# Nanobody variants against a Bathyarchaeota ribonucleoside-triphosphate reductase-like protein

The target was a ribonucleoside-triphosphate reductase-like protein from unclassified Candidatus Bathyarchaeota.

Target sequence: MRIKGFVDLSMVDWDGHVVSVVWTPGCNFRCGFCFNKTLVLKPESLSDVPEEKVLSFLDANRRFLDGICITGGEPTLQPDLDVFCGKVKKLGLKVKLDSNGSNPAVLKSLISRGLIDYVALDVKAPLNPESYGRVTGVSSESLVERVKESISLLMNSGLDYEFRTTVVPGLHSEDDIRMICEDIRGAKRYVLQVYRPGDTIDPSFKMLKPPSREFMLKLAEIASKYVKEVRVRGLV

Starting nanobody, numbered sequentially along the chain: QLQLVESGGGLVQAGGSLRLSCTASGSVYAIGWFRQGPGKEREFVAYILVSDGSTYYADSVKGRFTISRDNAKNTLYLQMNSLKSEDTAVYYCAAHEDGDEHRSVWGKGTRVTVSS

Modelled complex:
Amino acid sequence: MRIKGFVDLSMVDWDGHVVSVVWTPGCNFRCGFCFNKTLVLKPESLSDVPEEKVLSFLDANRRFLDGICITGGEPTLQPDLDVFCGKVKKLGLKVKLDSNGSNPAVLKSLISRGLIDYVALDVKAPLNPESYGRVTGVSSESLVERVKESISLLMNSGLDYEFRTTVVPGLHSEDDIRMICEDIRGAKRYVLQVYRPGDTIDPSFKMLKPPSREFMLKLAEIASKYVKEVRVRGLV
Amino acid sequence: QLQLVESGGGLVQAGGSLRLSCTASGSVYAIGWFRQGPGKEREFVAYILVSDGSTYYADSVKGRFTISRDNAKNTLYLQMNSLKSEDTAVYYCAAHEDGDEHRSVWGKGTRVTVSS
Repeated sequence: MRIKGFVDLSMVDWDGHVVSVVWTPGCNFRCGFCFNKTLVLKPESLSDVPEEKVLSFLDANRRFLDGICITGGEPTLQPDLDVFCGKVKKLGLKVKLDSNGSNPAVLKSLISRGLIDYVALDVKAPLNPESYGRVTGVSSESLVERVKESISLLMNSGLDYEFRTTVVPGLHSEDDIRMICEDIRGAKRYVLQVYRPGDTIDPSFKMLKPPSREFMLKLAEIASKYVKEVRVRGLV
Repeated sequence: QLQLVESGGGLVQAGGSLRLSCTASGSVYAIGWFRQGPGKEREFVAYILVSDGSTYYADSVKGRFTISRDNAKNTLYLQMNSLKSEDTAVYYCAAHEDGDEHRSVWGKGTRVTVSS
């Protein structure tokens, strides 16, 4: 599998777990607030992390680590994602997958084959083409239908999972979060991620301050009417 | 740069108790304890998520060890009770720095020896 980033230890990429993190190249979205600018736009400018280096580290540290988090651009774009997940599972380690939900067929295959243990599925905006176009740069009925399919798949799968929204000032309102929550009503877990300024695809997002603690807690209050477990991640 | 300083290690008899401390020089998102026994691989002990105070323990220490944090002093504690010889290790503090959640910082460690 192509890997463009590797972190050996994280206590924050999978709650209650100690994991390594890997980033895969490329994405089929163009979110203006995305921190993975080079990974999405110019992945060939990044050095490869050899897959065997990652697997050797996991093997040597399997008592230290619970598993791996696979993220990046969009990991479901990697044709050998399933092979890599299988190699990690053979080490006796767990796999968390981050995904934008645009590839429900890949998610279904990974779940049915027991190749992943947890999914964090991004719900970037209210599930309509206009809102998705505004937030992700991709305005398509078929994309929105695929994300809806991925949501339904996870909710009916028996797998542990979370739905996640990165809350960006000026892109997400209370009404936007309420609309998302209506589409994920009864989900196991919903995570509101604090946007943090960085080297974003759209430079105008570099100047935005994170959402206030008060605003994030208000959004969590709204979401708690729909989802039993609501978490706010990235508050300081 | 974030720095972590452990203290409180020492020699203790089996069945005894010891409290470790880790003081952080700056803000952290998550902070925890890890250990490495003689001739063994490093292993997880316990950690705290700062955002909501959630705690997590390895099965081998659950019920015997308690992790806690004093926010005002920016200090993490590990209360170790009912110590066993297999708890003999160097205990490391590790944290994720506020503002760079994927950057881990490690302390130098403090030695705990449990004698029978």

All structures and effects on binding described here were computed predictions, presumably reasonable but never measured.

## The framework facing the target's Met11 loop

Round 1 combined Tyr47Asn+Asp98Trp, and predicted affinity fell sharply. In the parent sequence (the best design so far), Tyr47 lay against target Met11, Gly16, His17 and Val18 and hydrogen-bonded to the backbone of Gly16 and His17, while Asp98 touched target Val236. The variant could not be placed reliably and was dropped. Losing the aromatic ring or adding a bulky tryptophan could each have been responsible.

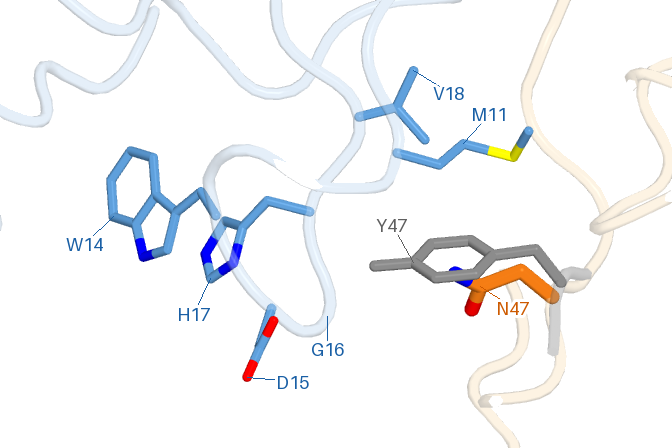
Tyr47Asn is laid onto the parent's pose, with the old side chain gray, the new one orange, and target residues including Met11, Gly16, His17 and Val18 blue. Each close-up shows one of several predicted models, with close polar atoms joined by dashes; the text goes by what most predictions agree on, which may be fewer bonds.

In round 2, Gly32Asn greatly reduced predicted binding, so the parent sequence stayed. Gly32 had only grazed target Met11, and the variant had no dependable pose. Glycine may have left room that a larger residue filled, although the contacts could not establish this.

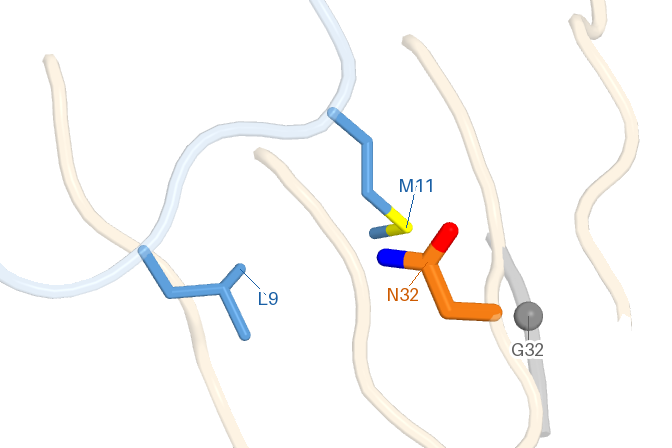
Gly32Asn is overlaid on the parent's pose beside target Leu9 and Met11.

## The target backbone from Leu9 to Val18

With His96Asn in round 3, predicted affinity rose sharply, and this variant became the parent sequence. His96 had rested against target Leu9 through Val12 and hydrogen-bonded to the Met11 backbone. Asn96 kept that bond and the Ser10 contact and added a bond to the Leu9 backbone. A compact amide can both donate and accept hydrogen bonds, which probably suited this stretch of main chain.

Elsewhere, binder Glu41 reached target Arg63, and binder Leu49 and His102 met target Val12, while His102 lost target Asp13 and Trp23.

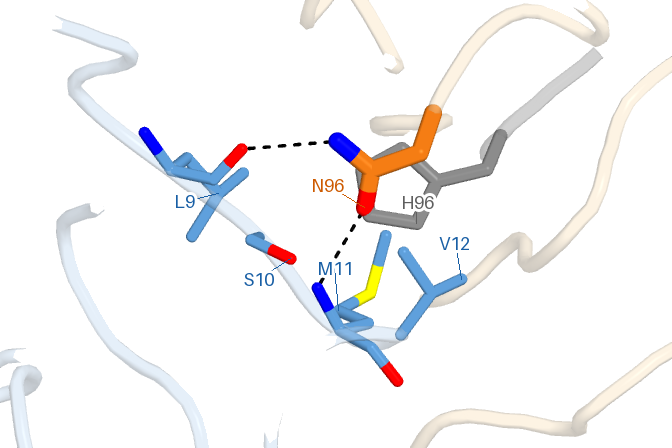
His96Asn is shown with target Leu9, Ser10, Met11 and Val12.

Round 4 tried Tyr47Met, which left predicted binding essentially unchanged and was not kept. Methionine gave up tyrosine's hydrogen bonds to the target backbone but still covered Met11, Gly16 and Val18, along with His17. This suggested that nonpolar coverage mattered more here than those bonds. Other shifts complicated the comparison: binder Glu43 gained a salt bridge to target Arg63, and binder Asp98 lost one to target Arg196.

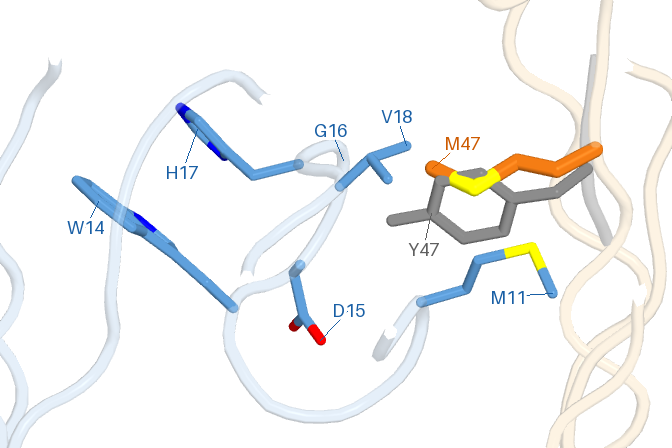
Tyr47Met is shown near target Met11 and Trp14 through Val18.

## The rim near target Phe35

Predicted affinity held steady with Asp100Leu in round 5. Asp100 had only brushed target Phe35, Pro197 and Gly198, whereas leucine settled against Phe35. The pairing was chemically sensible but brought no evident benefit, and the parent sequence was retained.

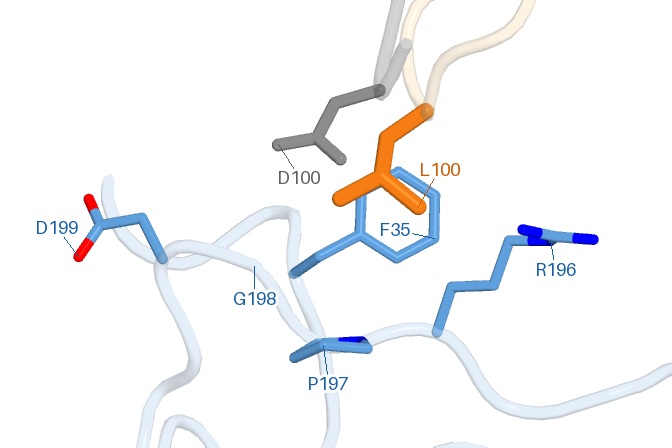
Asp100Leu is shown beside target Phe35 and Arg196 through Asp199.

Round 6 introduced Asp100Asn, again with predicted binding about the same. The neutral amide contacted target Phe35 and hydrogen-bonded to the Pro197 backbone. At an interface edge, such a bond may merely replace one to water. The substitution was not carried forward.

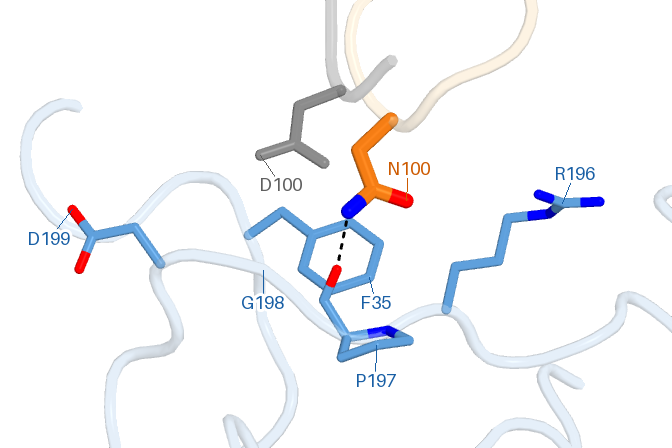
Asp100Asn appears with target Phe35, Pro197 and their neighbours.

Asp100Val, in round 7, also made no real difference to predicted affinity, and Asp100 stayed. Valine touched target Phe35 as leucine had. Since charged, polar and nonpolar residues fared alike, this position seemed to contribute little.

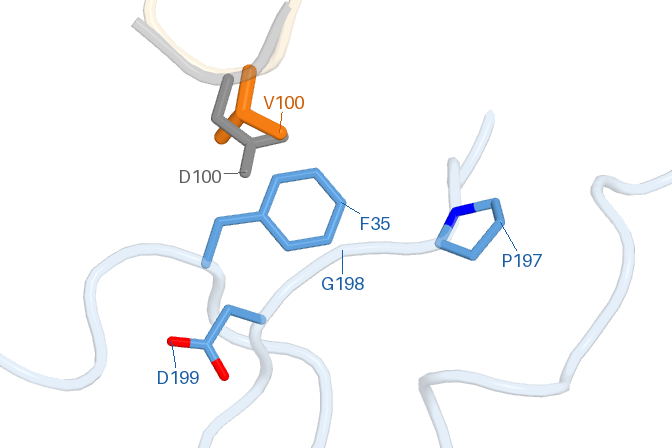
Asp100Val is shown near target Phe35, Pro197, Gly198 and Asp199.

## Around target Asp8, Met11 and Asp15

Round 8 brought Ser104Tyr, and predicted binding was strongly reduced. Ser104 had hydrogen-bonded to target Asp8 and touched Leu9, and tyrosine preserved both interactions. However, binder Asn96 lost its Leu9 backbone bond and its Ser10 contact, and binder Leu49 lost target Val12. The large ring plausibly disturbed the surrounding fit, and the return of binder His102 to target Asp13 and Trp23 did not compensate. Serine was kept.

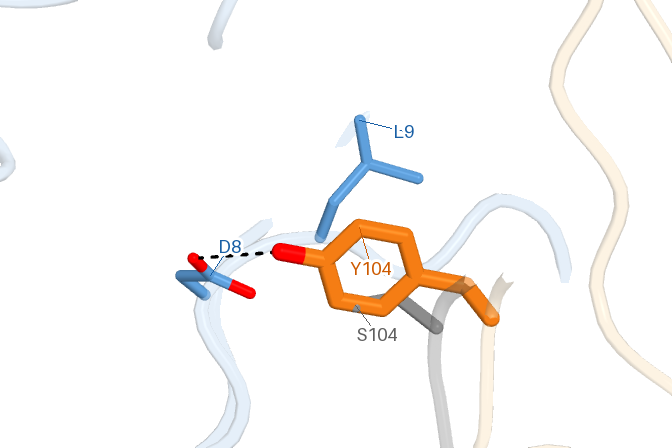
Ser104Tyr is shown against target Asp8 and Leu9.

With Tyr47Arg in round 9, predicted affinity fell steeply, so Tyr47 remained. Arginine kept the interactions with target Met11 and formed a salt bridge with Asp15, but abandoned Gly16, His17 and Val18. The bridge from binder Asp98 to target Arg196 also disappeared. Tyr47Met had lost that same bridge without penalty, so the missing coverage of Gly16 to Val18 was the likelier cause.

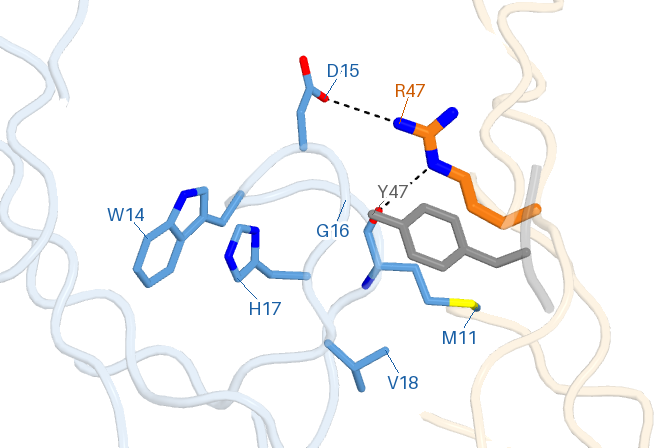
Tyr47Arg is shown with target Met11, Asp15, Gly16, His17 and Val18.

Round 10 tested Ala30Leu, which greatly reduced predicted binding and was discarded. Alanine's methyl group had sat against target Met11, and no trustworthy pose emerged with leucine. As at position 32, there may have been too little room for a larger side chain, even a hydrophobic one.

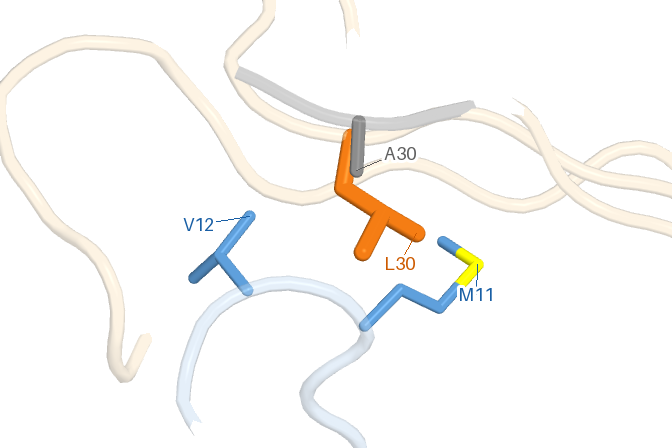
Ala30Leu is laid onto the parent's pose next to target Met11 and Val12.

## Near target Arg233 and Arg196

In round 11, Ser51Asp improved predicted binding and joined Asn96 in the parent sequence. Ser51 had made only glancing contact with target Gly234 and Leu235, whereas aspartate hydrogen-bonded to the Gly234 backbone. Its negative charge probably also suited the nearby target Arg231 and Arg233.

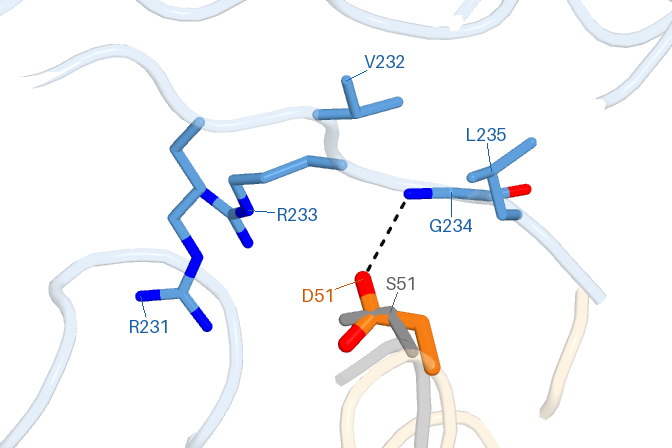
Ser51Asp is shown beside target Arg231 through Leu235.

Round 12 paired Tyr29Ala+Ile31Met; predicted affinity rose, and both substitutions were carried forward. Tyr29 had contacted target Val12 and hydrogen-bonded to Arg196, while alanine merely skimmed Val12. Binder residue 31 scarcely reached target Met11 before or after, and binder Asp52 lost a salt bridge to target Arg231. These contacts did not explain the gain, and neither substitution could be credited alone.

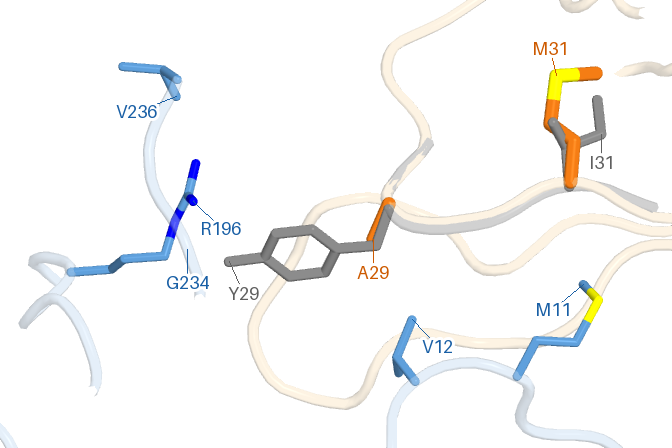
Tyr29Ala+Ile31Met is shown with target Met11, Val12, Arg196, Gly234 and Val236.

Asp51Lys followed in round 13, and predicted affinity fell. In the parent sequence, Asp51 by then had a salt bridge to target Arg233 as well as its Gly234 bond. Lysine paired with target Asp15 instead but put a positive charge near Arg233, and binder Asp52 lost its own bridge to that arginine. Repulsion and the lost pairings likely outweighed the new bridge, and aspartate stayed.

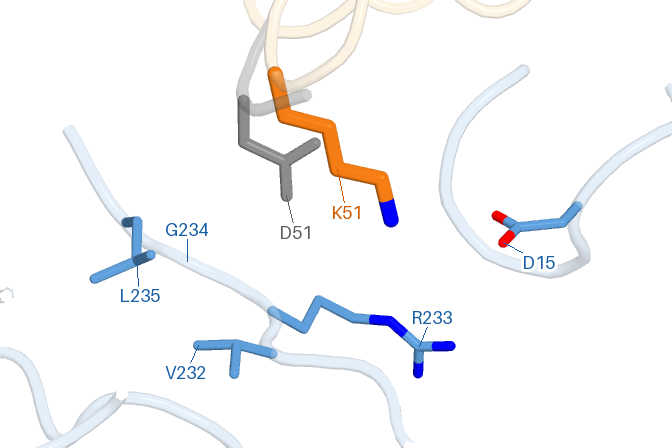
Asp51Lys is shown with target Asp15 and Val232 through Leu235.

## The target's Leu9 to Val12 stretch and Trp23

Round 14 combined Ser54Pro+Asn96Asp, which sharply reduced predicted binding and was not adopted. Ser54 had been at the limit of contact with target Arg231 and Arg233, and proline made no consistent contact. Asp96 hydrogen-bonded to the target backbone at Met11 and Val12 instead of Leu9 and Met11. Binder Asp51 and Asp52 lost their bridges to target Arg233, as did Asp98 to target Arg196.

Charged aspartate lacks asparagine's side-chain hydrogen-bond donor, and proline may have reshaped the loop carrying Asp51 and Asp52. Either substitution could therefore have caused the fall.

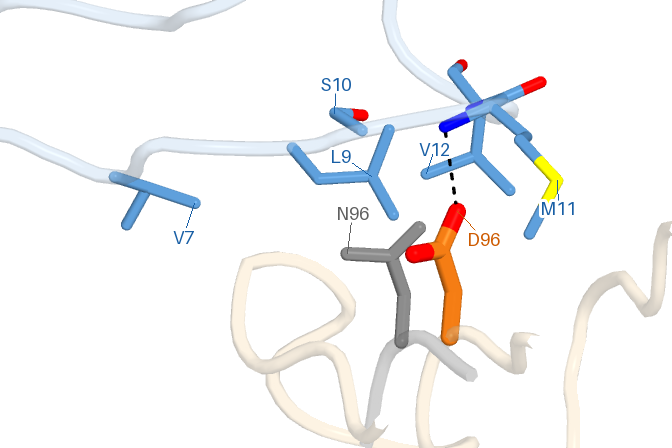
Asn96Asp is shown with target Val7 and Leu9 through Val12.

With Glu101Asp in round 15, predicted binding was effectively unchanged, and the parent sequence stood. Glu101 had lightly brushed target Val7 and Trp23, while the shorter aspartate rested against Trp23. The charge was conserved, and the extra contact apparently counted for little.

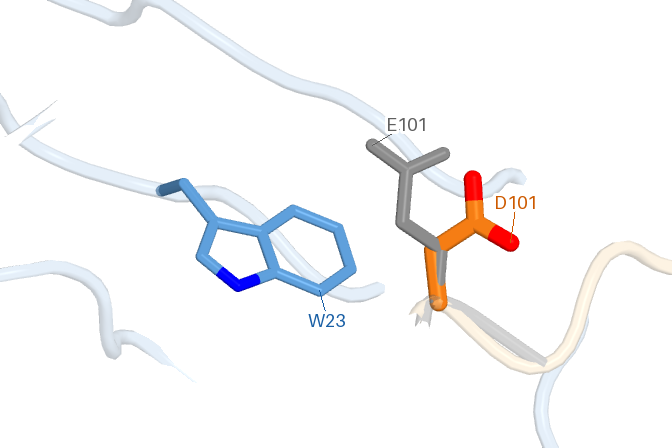
Glu101Asp is shown next to target Trp23.

## The interface as a whole

The best design carried Tyr29Ala+Ile31Met+Ser51Asp+His96Asn. Its predicted binding was greatly improved over the start, and its interface was modelled with confidence.

Best sequence: QLQLVESGGGLVQAGGSLRLSCTASGSVAAMGWFRQGPGKEREFVAYILVDDGSTYYADSVKGRFTISRDNAKNTLYLQMNSLKSEDTAVYYCAANEDGDEHRSVWGKGTRVTVSS

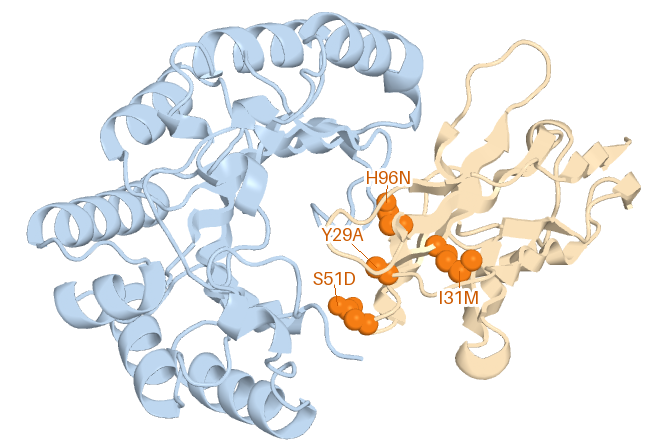
The whole final complex is shown with the target pale blue, the binder pale orange and the side chains that differ from the start as orange spheres.

The modelled interface centred on the target's Leu9 to Val18 loop and Phe64, covered by binder Phe34, Phe44, Tyr47, Tyr56 and Trp106. Of these, only position 47 was varied, and there the predictions favored a sizeable uncharged side chain, tyrosine or methionine, over arginine. They also favored small residues at binder positions 30, 32 and 104, asparagine at 96 to bond with the target backbone, and aspartate at 51 facing target Arg233. Ala29 and Met31 were favored as a pair, while positions 100 and 101 tolerated the substitutions tried.

The predictions argued against extra bulk beside target Met11 or Asp8, and against positive charge at binder positions 47 and 51. Overall, they favored a binder that fitted the central loop closely, hydrogen-bonded to its backbone and offered acidic side chains to the neighbouring arginines.